A minibinder for the IS110-like transposase domain of Paenibacillus

The chemical problem at this site was how to cover the hydrophobic side chains of a set of β-strands while accommodating the charged groups and exposed backbone around them. Burying the former sheds water favorably, whereas burying the latter is costly without a polar partner. The target was a transposase IS110-like N-terminal domain-containing protein from Paenibacillus, and the binder was a largely helical chain of 72 residues.

Target: MNSVIGLDISKEESHGQAFLERGKPYRGTFHFEHTREGLAKLLQVVQDVEHASCQRPMLILEATGHYQSSVVQFLEEHHYLYIVINPLISNRLRKTNLRKVKTDAADLSSG

Starting binder: QPSAFEEFARFFSENGDPEVADAITRKFLEKKKKLGKPPVLSAAGLMALMKEGVEGGPEAVDLSKYEFEVLQ

Computed backbone of the complex, before any changes:
Amino acid sequence: MNSVIGLDISKEESHGQAFLERGKPYRGTFHFEHTREGLAKLLQVVQDVEHASCQRPMLILEATGHYQSSVVQFLEEHHYLYIVINPLISNRLRKTNLRKVKTDAADLSSG
Amino acid sequence: QPSAFEEFARFFSENGDPEVADAITRKFLEKKKKLGKPPVLSAAGLMALMKEGVEGGPEAVDLSKYEFEVLQ
């Protein structure tokens, strides 16, 4: 069972949502500050998800710049898998590629 | 509408491989260290990297196929 935790990284705090199986939300959204106490709250959530899913969750962090650094260090210390994505690129890709994708949306060939 | 990581969560739960996820993460970190900043990826690119790694093994993971160049 492959669980995922998504984090929306802000300057001083982050918001998250866990998903267990089939992308179903697990409990409500949660929030933590980028302090020692806030990271302890994040750890409790990650461990709850790990216990409920019987597997280590993968974390996906949406961030721009460097605000994620304390969260990333914490995850690395606890040996959790994580990847950082940039939400601004998703907006650029959609705007930039609108014309290219219009006619070939049904093409499933590998490129 | 589903968020980028809701879409990835559904894909990963059905088709993901933890060893491939580790390979993607390690290559992400290597590129971040080399560049001095995170490589530019999207959720769609992350899904494609996972799919290719599951089909071809961890060695098939190549971030450069799905990176974006920032035009300045």

All the complexes were modelled, and every binding outcome was predicted from them rather than measured. Below, residues belong to the binder unless assigned to the target.

1. Under L41I, predicted affinity for the target went up. Leucine, on the binder's strand, had only grazed target I85, N86 and I89. With isoleucine the pose shifted, and the backbone hydrogen-bonded to that of target V84 and N86. β-branched residues favor extended conformations, which probably helped the strands pair. This variant became the baseline.

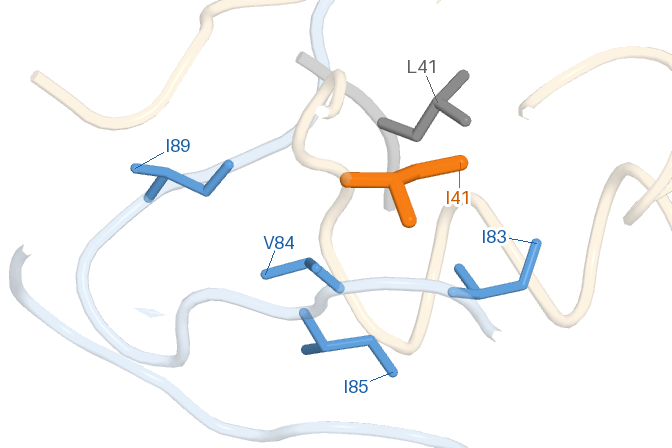
L41I beside target I83, V84, I85 and I89, with the old side chain in gray, the new one in orange and target residues in blue. Each close-up shows one of several predicted models, with close polar atoms joined by dashes; the text follows the consensus of the predictions, so the two can differ.

2. As I read the prediction, D22Y with A44L was a loss for binding. In helix 2, tyrosine settled against target L81, which aspartate had merely brushed, while position 44 in helix 3 had no stable contact either way. The binder shifted, separating F5 from target I60 and F8 from target M58. Neither change could be blamed alone, and both were dropped.

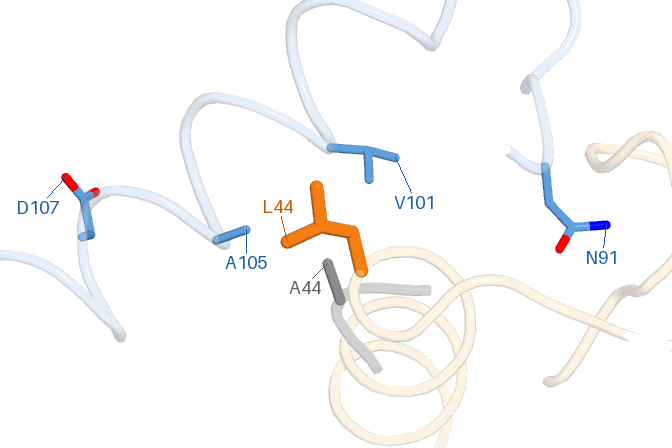
A44L with target N91, V101, A105 and D107.

3. Mutant V40F showed diminished binding in the model. Valine on the strand had lain against target V84, I85, N86 and I89, and phenylalanine kept all but I85. The binder's tail also let go of target H66 and Q68. The ring may have fitted the paired strands less neatly, and valine stayed.

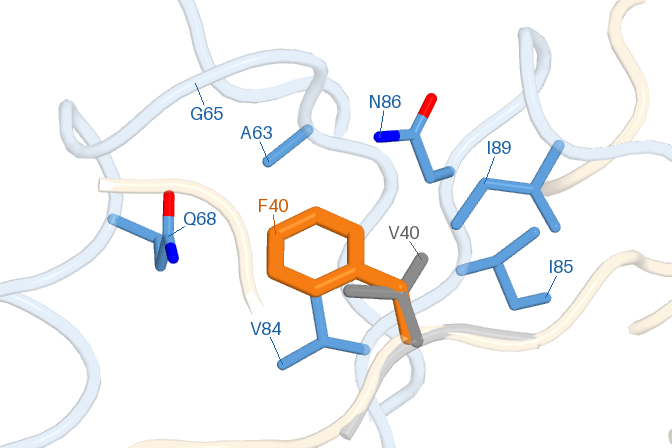
V40F with target Q68, V84, I85, N86 and I89.

4. Predicted binding with F8A improved. In helix 1, phenylalanine had touched target M58 and I60, whereas alanine reached only I60. Nearby, F5 traded target I60 for L7 and D8, and R10 met target F19. I suspect that removing bulk let the helix seat better. A8 entered the baseline.

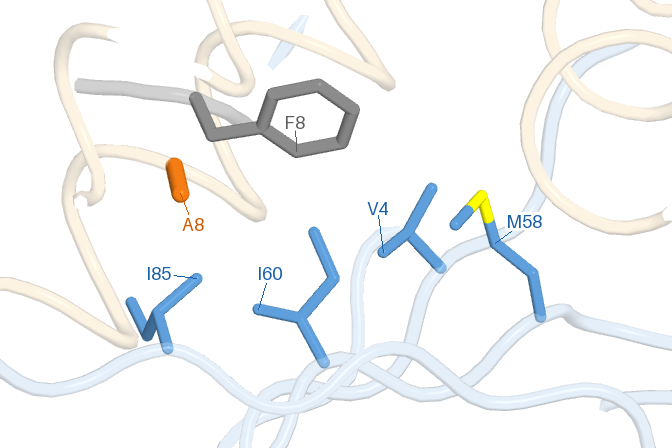
F8A with target V4, M58, I60 and I85.

5. The computed outcome for R10W, relative to the baseline, was a large loss. Arginine in helix 1 had rested on target F19 and G23, but tryptophan kept only G23. S13 also lost target F19 and its hydrogen bonds to the backbone of target E21 and R22, suggesting that the rigid indole disturbed the fit against that loop.

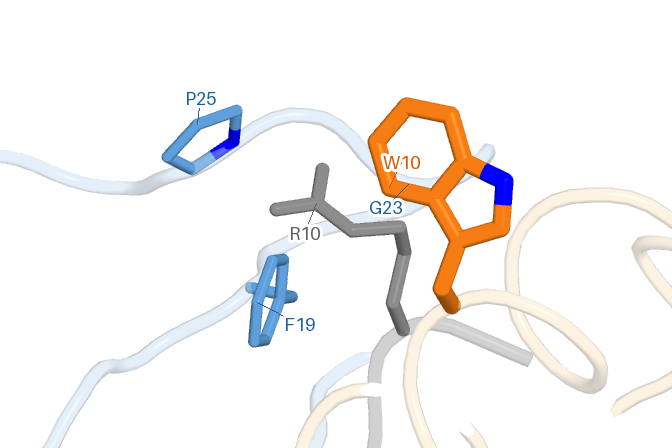
R10W with target F19, G23 and P25.

6. Against the target, the variant carrying E14Y and Y66Q was predicted to perform far worse than the baseline. Y14 in helix 1 added target G23 to the existing contact with target R22, while loop position 66 lost its faint touch on target R94. Elsewhere, A9 left target V4, and S42 and A44 left target N91. Those losses may have mattered, but this step could not apportion them between the changes.

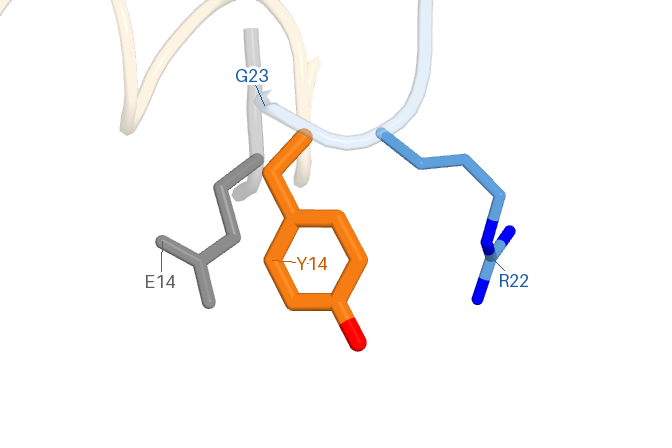
E14Y with target R22 and G23.

7. Under A9I and D22S, modelled affinity fell sharply. Alanine in helix 1 had nestled against target V4 and F19, and isoleucine exchanged V4 for target I60. F5 lost its backbone hydrogen bond to target E62, and R10 came off target F19. Position 22 still only skimmed target L81, so I suspect crowding at position 9, although that change was never tested alone.

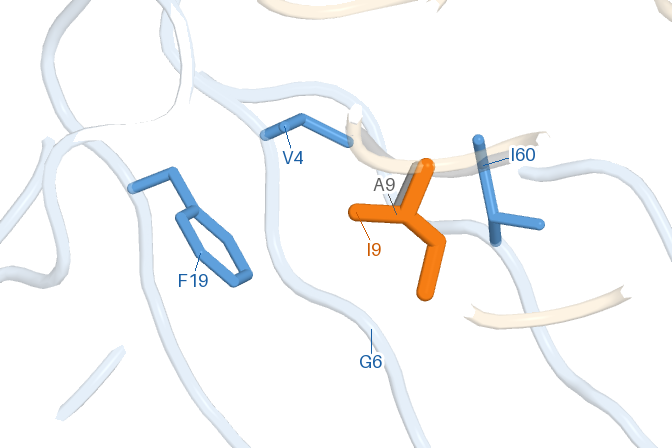
A9I with target V4, G6, F19 and I60, the old binder overlaid on the new pose.

8. To my eye, L63H was a predicted loss for binding. Neither side chain at this loop position engaged the target consistently. S64 lost a backbone hydrogen bond to target R94, and L71 lost target Q68, so any effect was presumably indirect.

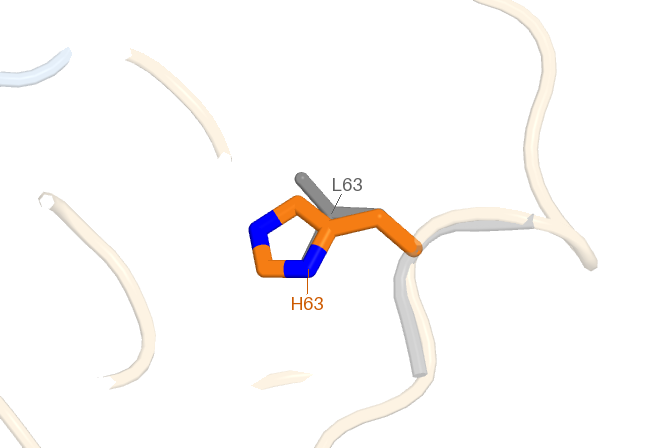
L63H, with no target residue near enough to be drawn.

9. Mutant G45N had diminished computed binding. Glycine in helix 3 had barely reached target N91, and asparagine made only glancing contacts with target S90, N91 and R92. The backbone hydrogen bond from S64 to target R94 disappeared here too. The added amide apparently found no partner to compensate.

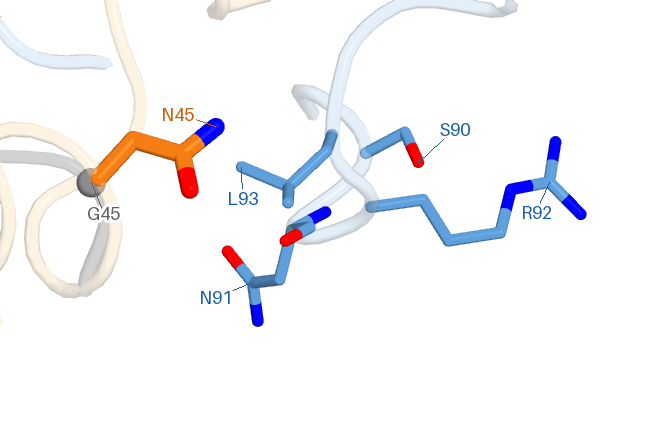
G45N with target S90, N91, R92 and L93.

10. Predicted binding with F12W and G16L improved greatly. F12 in helix 1 had covered target M58 and I60 and made a backbone hydrogen bond to target N2. Tryptophan spread across target N2, V4, M58, I60 and I83. In the following loop, L16 now made a backbone hydrogen bond to target N2, which glycine had hardly touched. Broader hydrophobic burial was a plausible cause, but the credit belonged to the pair, and both joined the baseline.

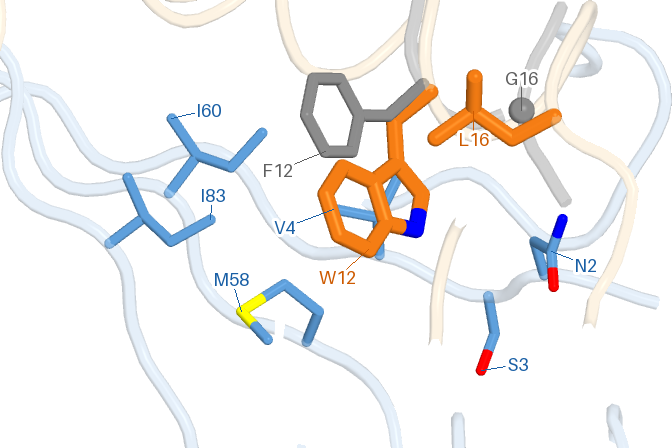
F12W and G16L with target N2, S3, V4, M58, I60 and I83.

11. The modelled outcome for D17S, set against the new baseline, was a wash. This loop position went from a marginal contact with target N2 to a backbone hydrogen bond, perhaps worth little in competition with water. Aspartate was retained.

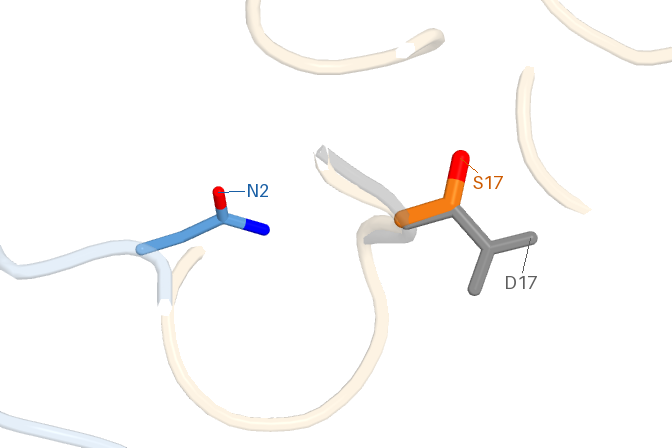
D17S with target N2, the old binder overlaid on the new pose.

12. Against the target, the F5Y variant was predicted to perform on par with the baseline. Both rings, early in helix 1, lay over target G6, L7, D8 and E62, and the backbone hydrogen bond to E62 persisted. The hydroxyl seemed to add nothing, and phenylalanine stayed.

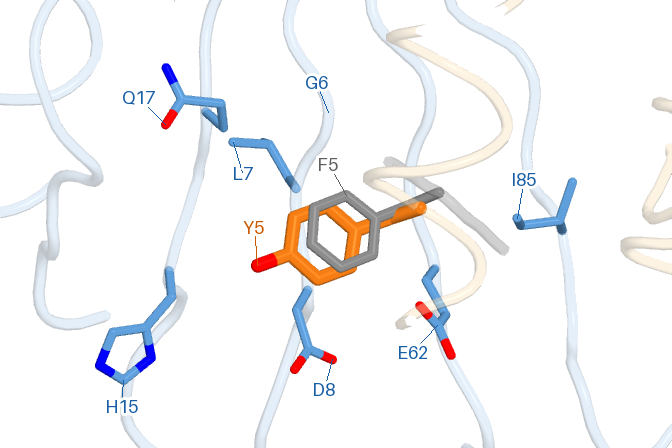
F5Y with target G6, L7, D8 and E62.

13. Under R10Q, computed affinity held steady. Like arginine, glutamine leaned on target F19 and G23 and hydrogen-bonded to the latter's backbone. Taken with R10W, this suggested that a flexible polar side chain mattered more than positive charge. The change was not carried forward.

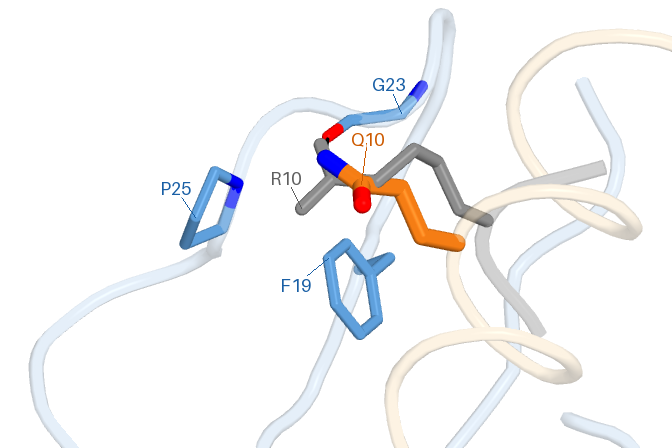
R10Q with target F19, G23 and P25.

14. The way I read it, L46I was a non-event for predicted binding. Leucine in helix 3 had contacted target I60, I83 and I85, and isoleucine kept the last two. Either aliphatic shape apparently suited this greasy patch, and leucine remained.

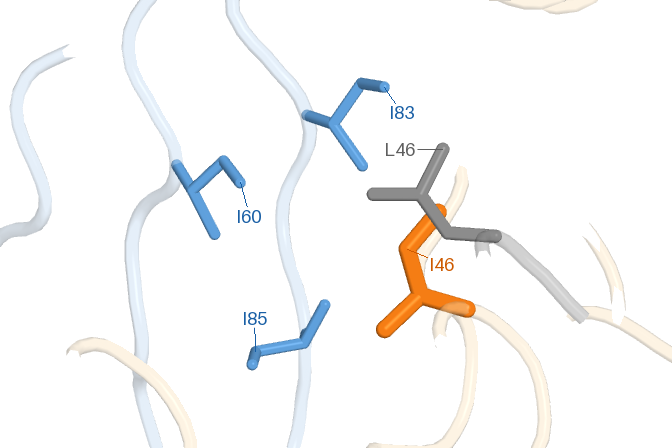
L46I with target I60, I83 and I85.

15. Mutant A8N showed greatly diminished binding in the prediction. Asparagine gave up alanine's contact with target I60 and hydrogen-bonded to target E62. The pose moved, with F5 losing its hold on target E62 and E6 leaving target F19. A polar group facing hydrophobic surface probably pulled helix 1 out of place.

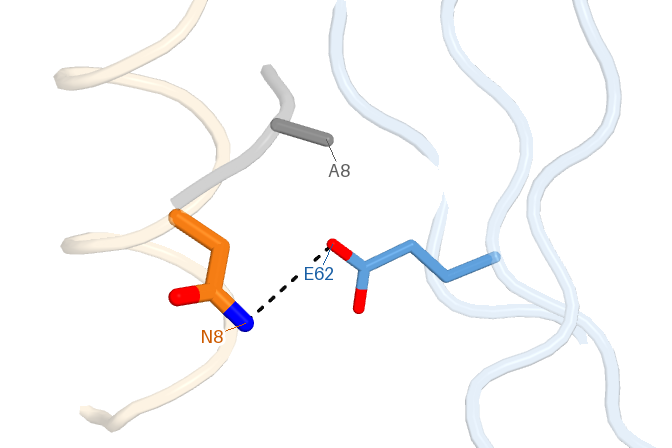
A8N with target E62, the old binder overlaid on the new pose.

16. Modelled binding with I24W and P38M worsened severely. Tryptophan in helix 2 pressed on target I83, which isoleucine had scarcely reached, and loop residue M38 kept target Y82 while adding target V84. However, W12 lost target I60, E6 lost target F19 and E14 lost target G23. Together, the larger side chains seemed to gain local contact at the expense of helix 1.

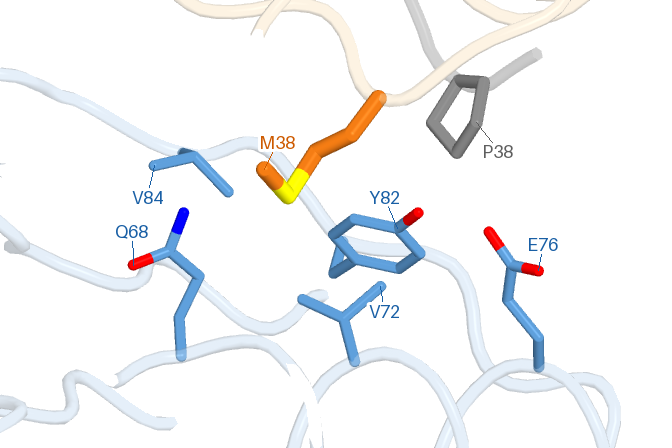
P38M with target Q68, V72, E76, Y82 and V84.

17. The predicted outcome for S13E, compared with the baseline, was a wash. Glutamate in helix 1 preserved serine's contact with target F19 and its hydrogen bonds to the backbone of target E21, R22 and G23. It also reached target N2, V4 and L20, but the backbone-to-backbone bond with target R22 went, and W12 lost target N2. The gains and losses may have cancelled, and serine stayed.

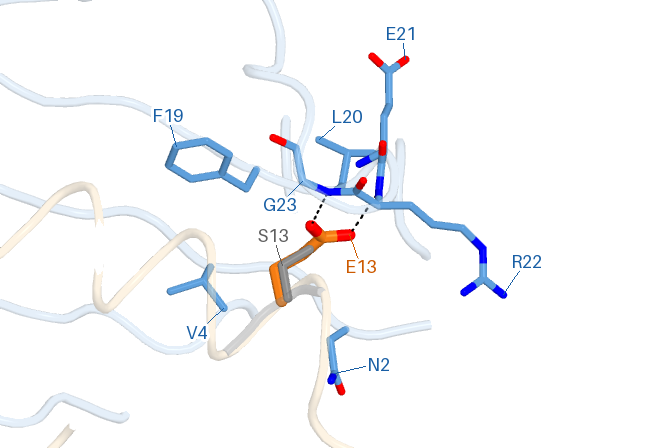
S13E with target N2, V4 and F19 through G23, the old binder overlaid on the new pose.

The best design overall was that of step 10, which carried L41I, F8A, F12W and G16L. It was predicted to bind far better than the start, with a confidently modelled interface.

Final binder: QPSAFEEAARFWSENLDPEVADAITRKFLEKKKKLGKPPVISAAGLMALMKEGVEGGPEAVDLSKYEFEVLQ

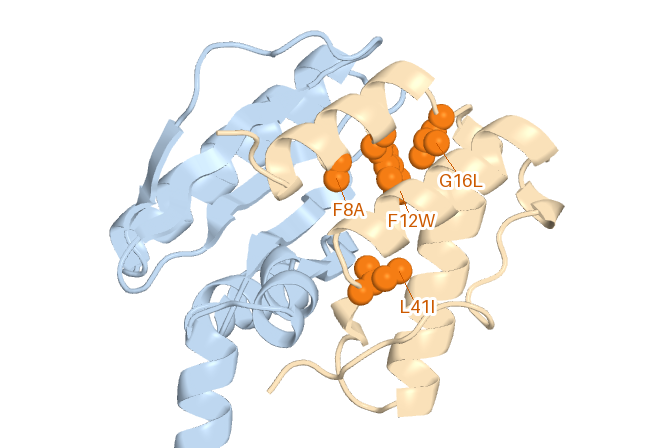
The whole final complex, with the target in pale blue, the binder in pale orange and side chains that differ from the start as orange spheres.

Above all, the predictions favored a closely seated helix 1. That meant an aromatic ring at position 5, over target G6 to D8 and E62, and small nonpolar residues at 8 and probably 9. Tryptophan at 12, introduced together with leucine at 16, covered target V4, M58, I60 and I83. Positions 10 and 13 suited polar side chains able to hydrogen-bond to the backbone of the target's E21 to G23 loop: arginine or glutamine at 10, and serine or glutamate at 13.

Beyond that helix, the models favored β-branched residues at 40 and 41, running alongside target V84 to N86, and an aliphatic residue at 46 against target I83 and I85. They disfavored bulky aromatics at 8, 10 and 40, asparagine at 8 or 45, and histidine at 63. An added contact or hydrogen bond generally did not pay when it came at the cost of the existing hold on the target's strands and loop.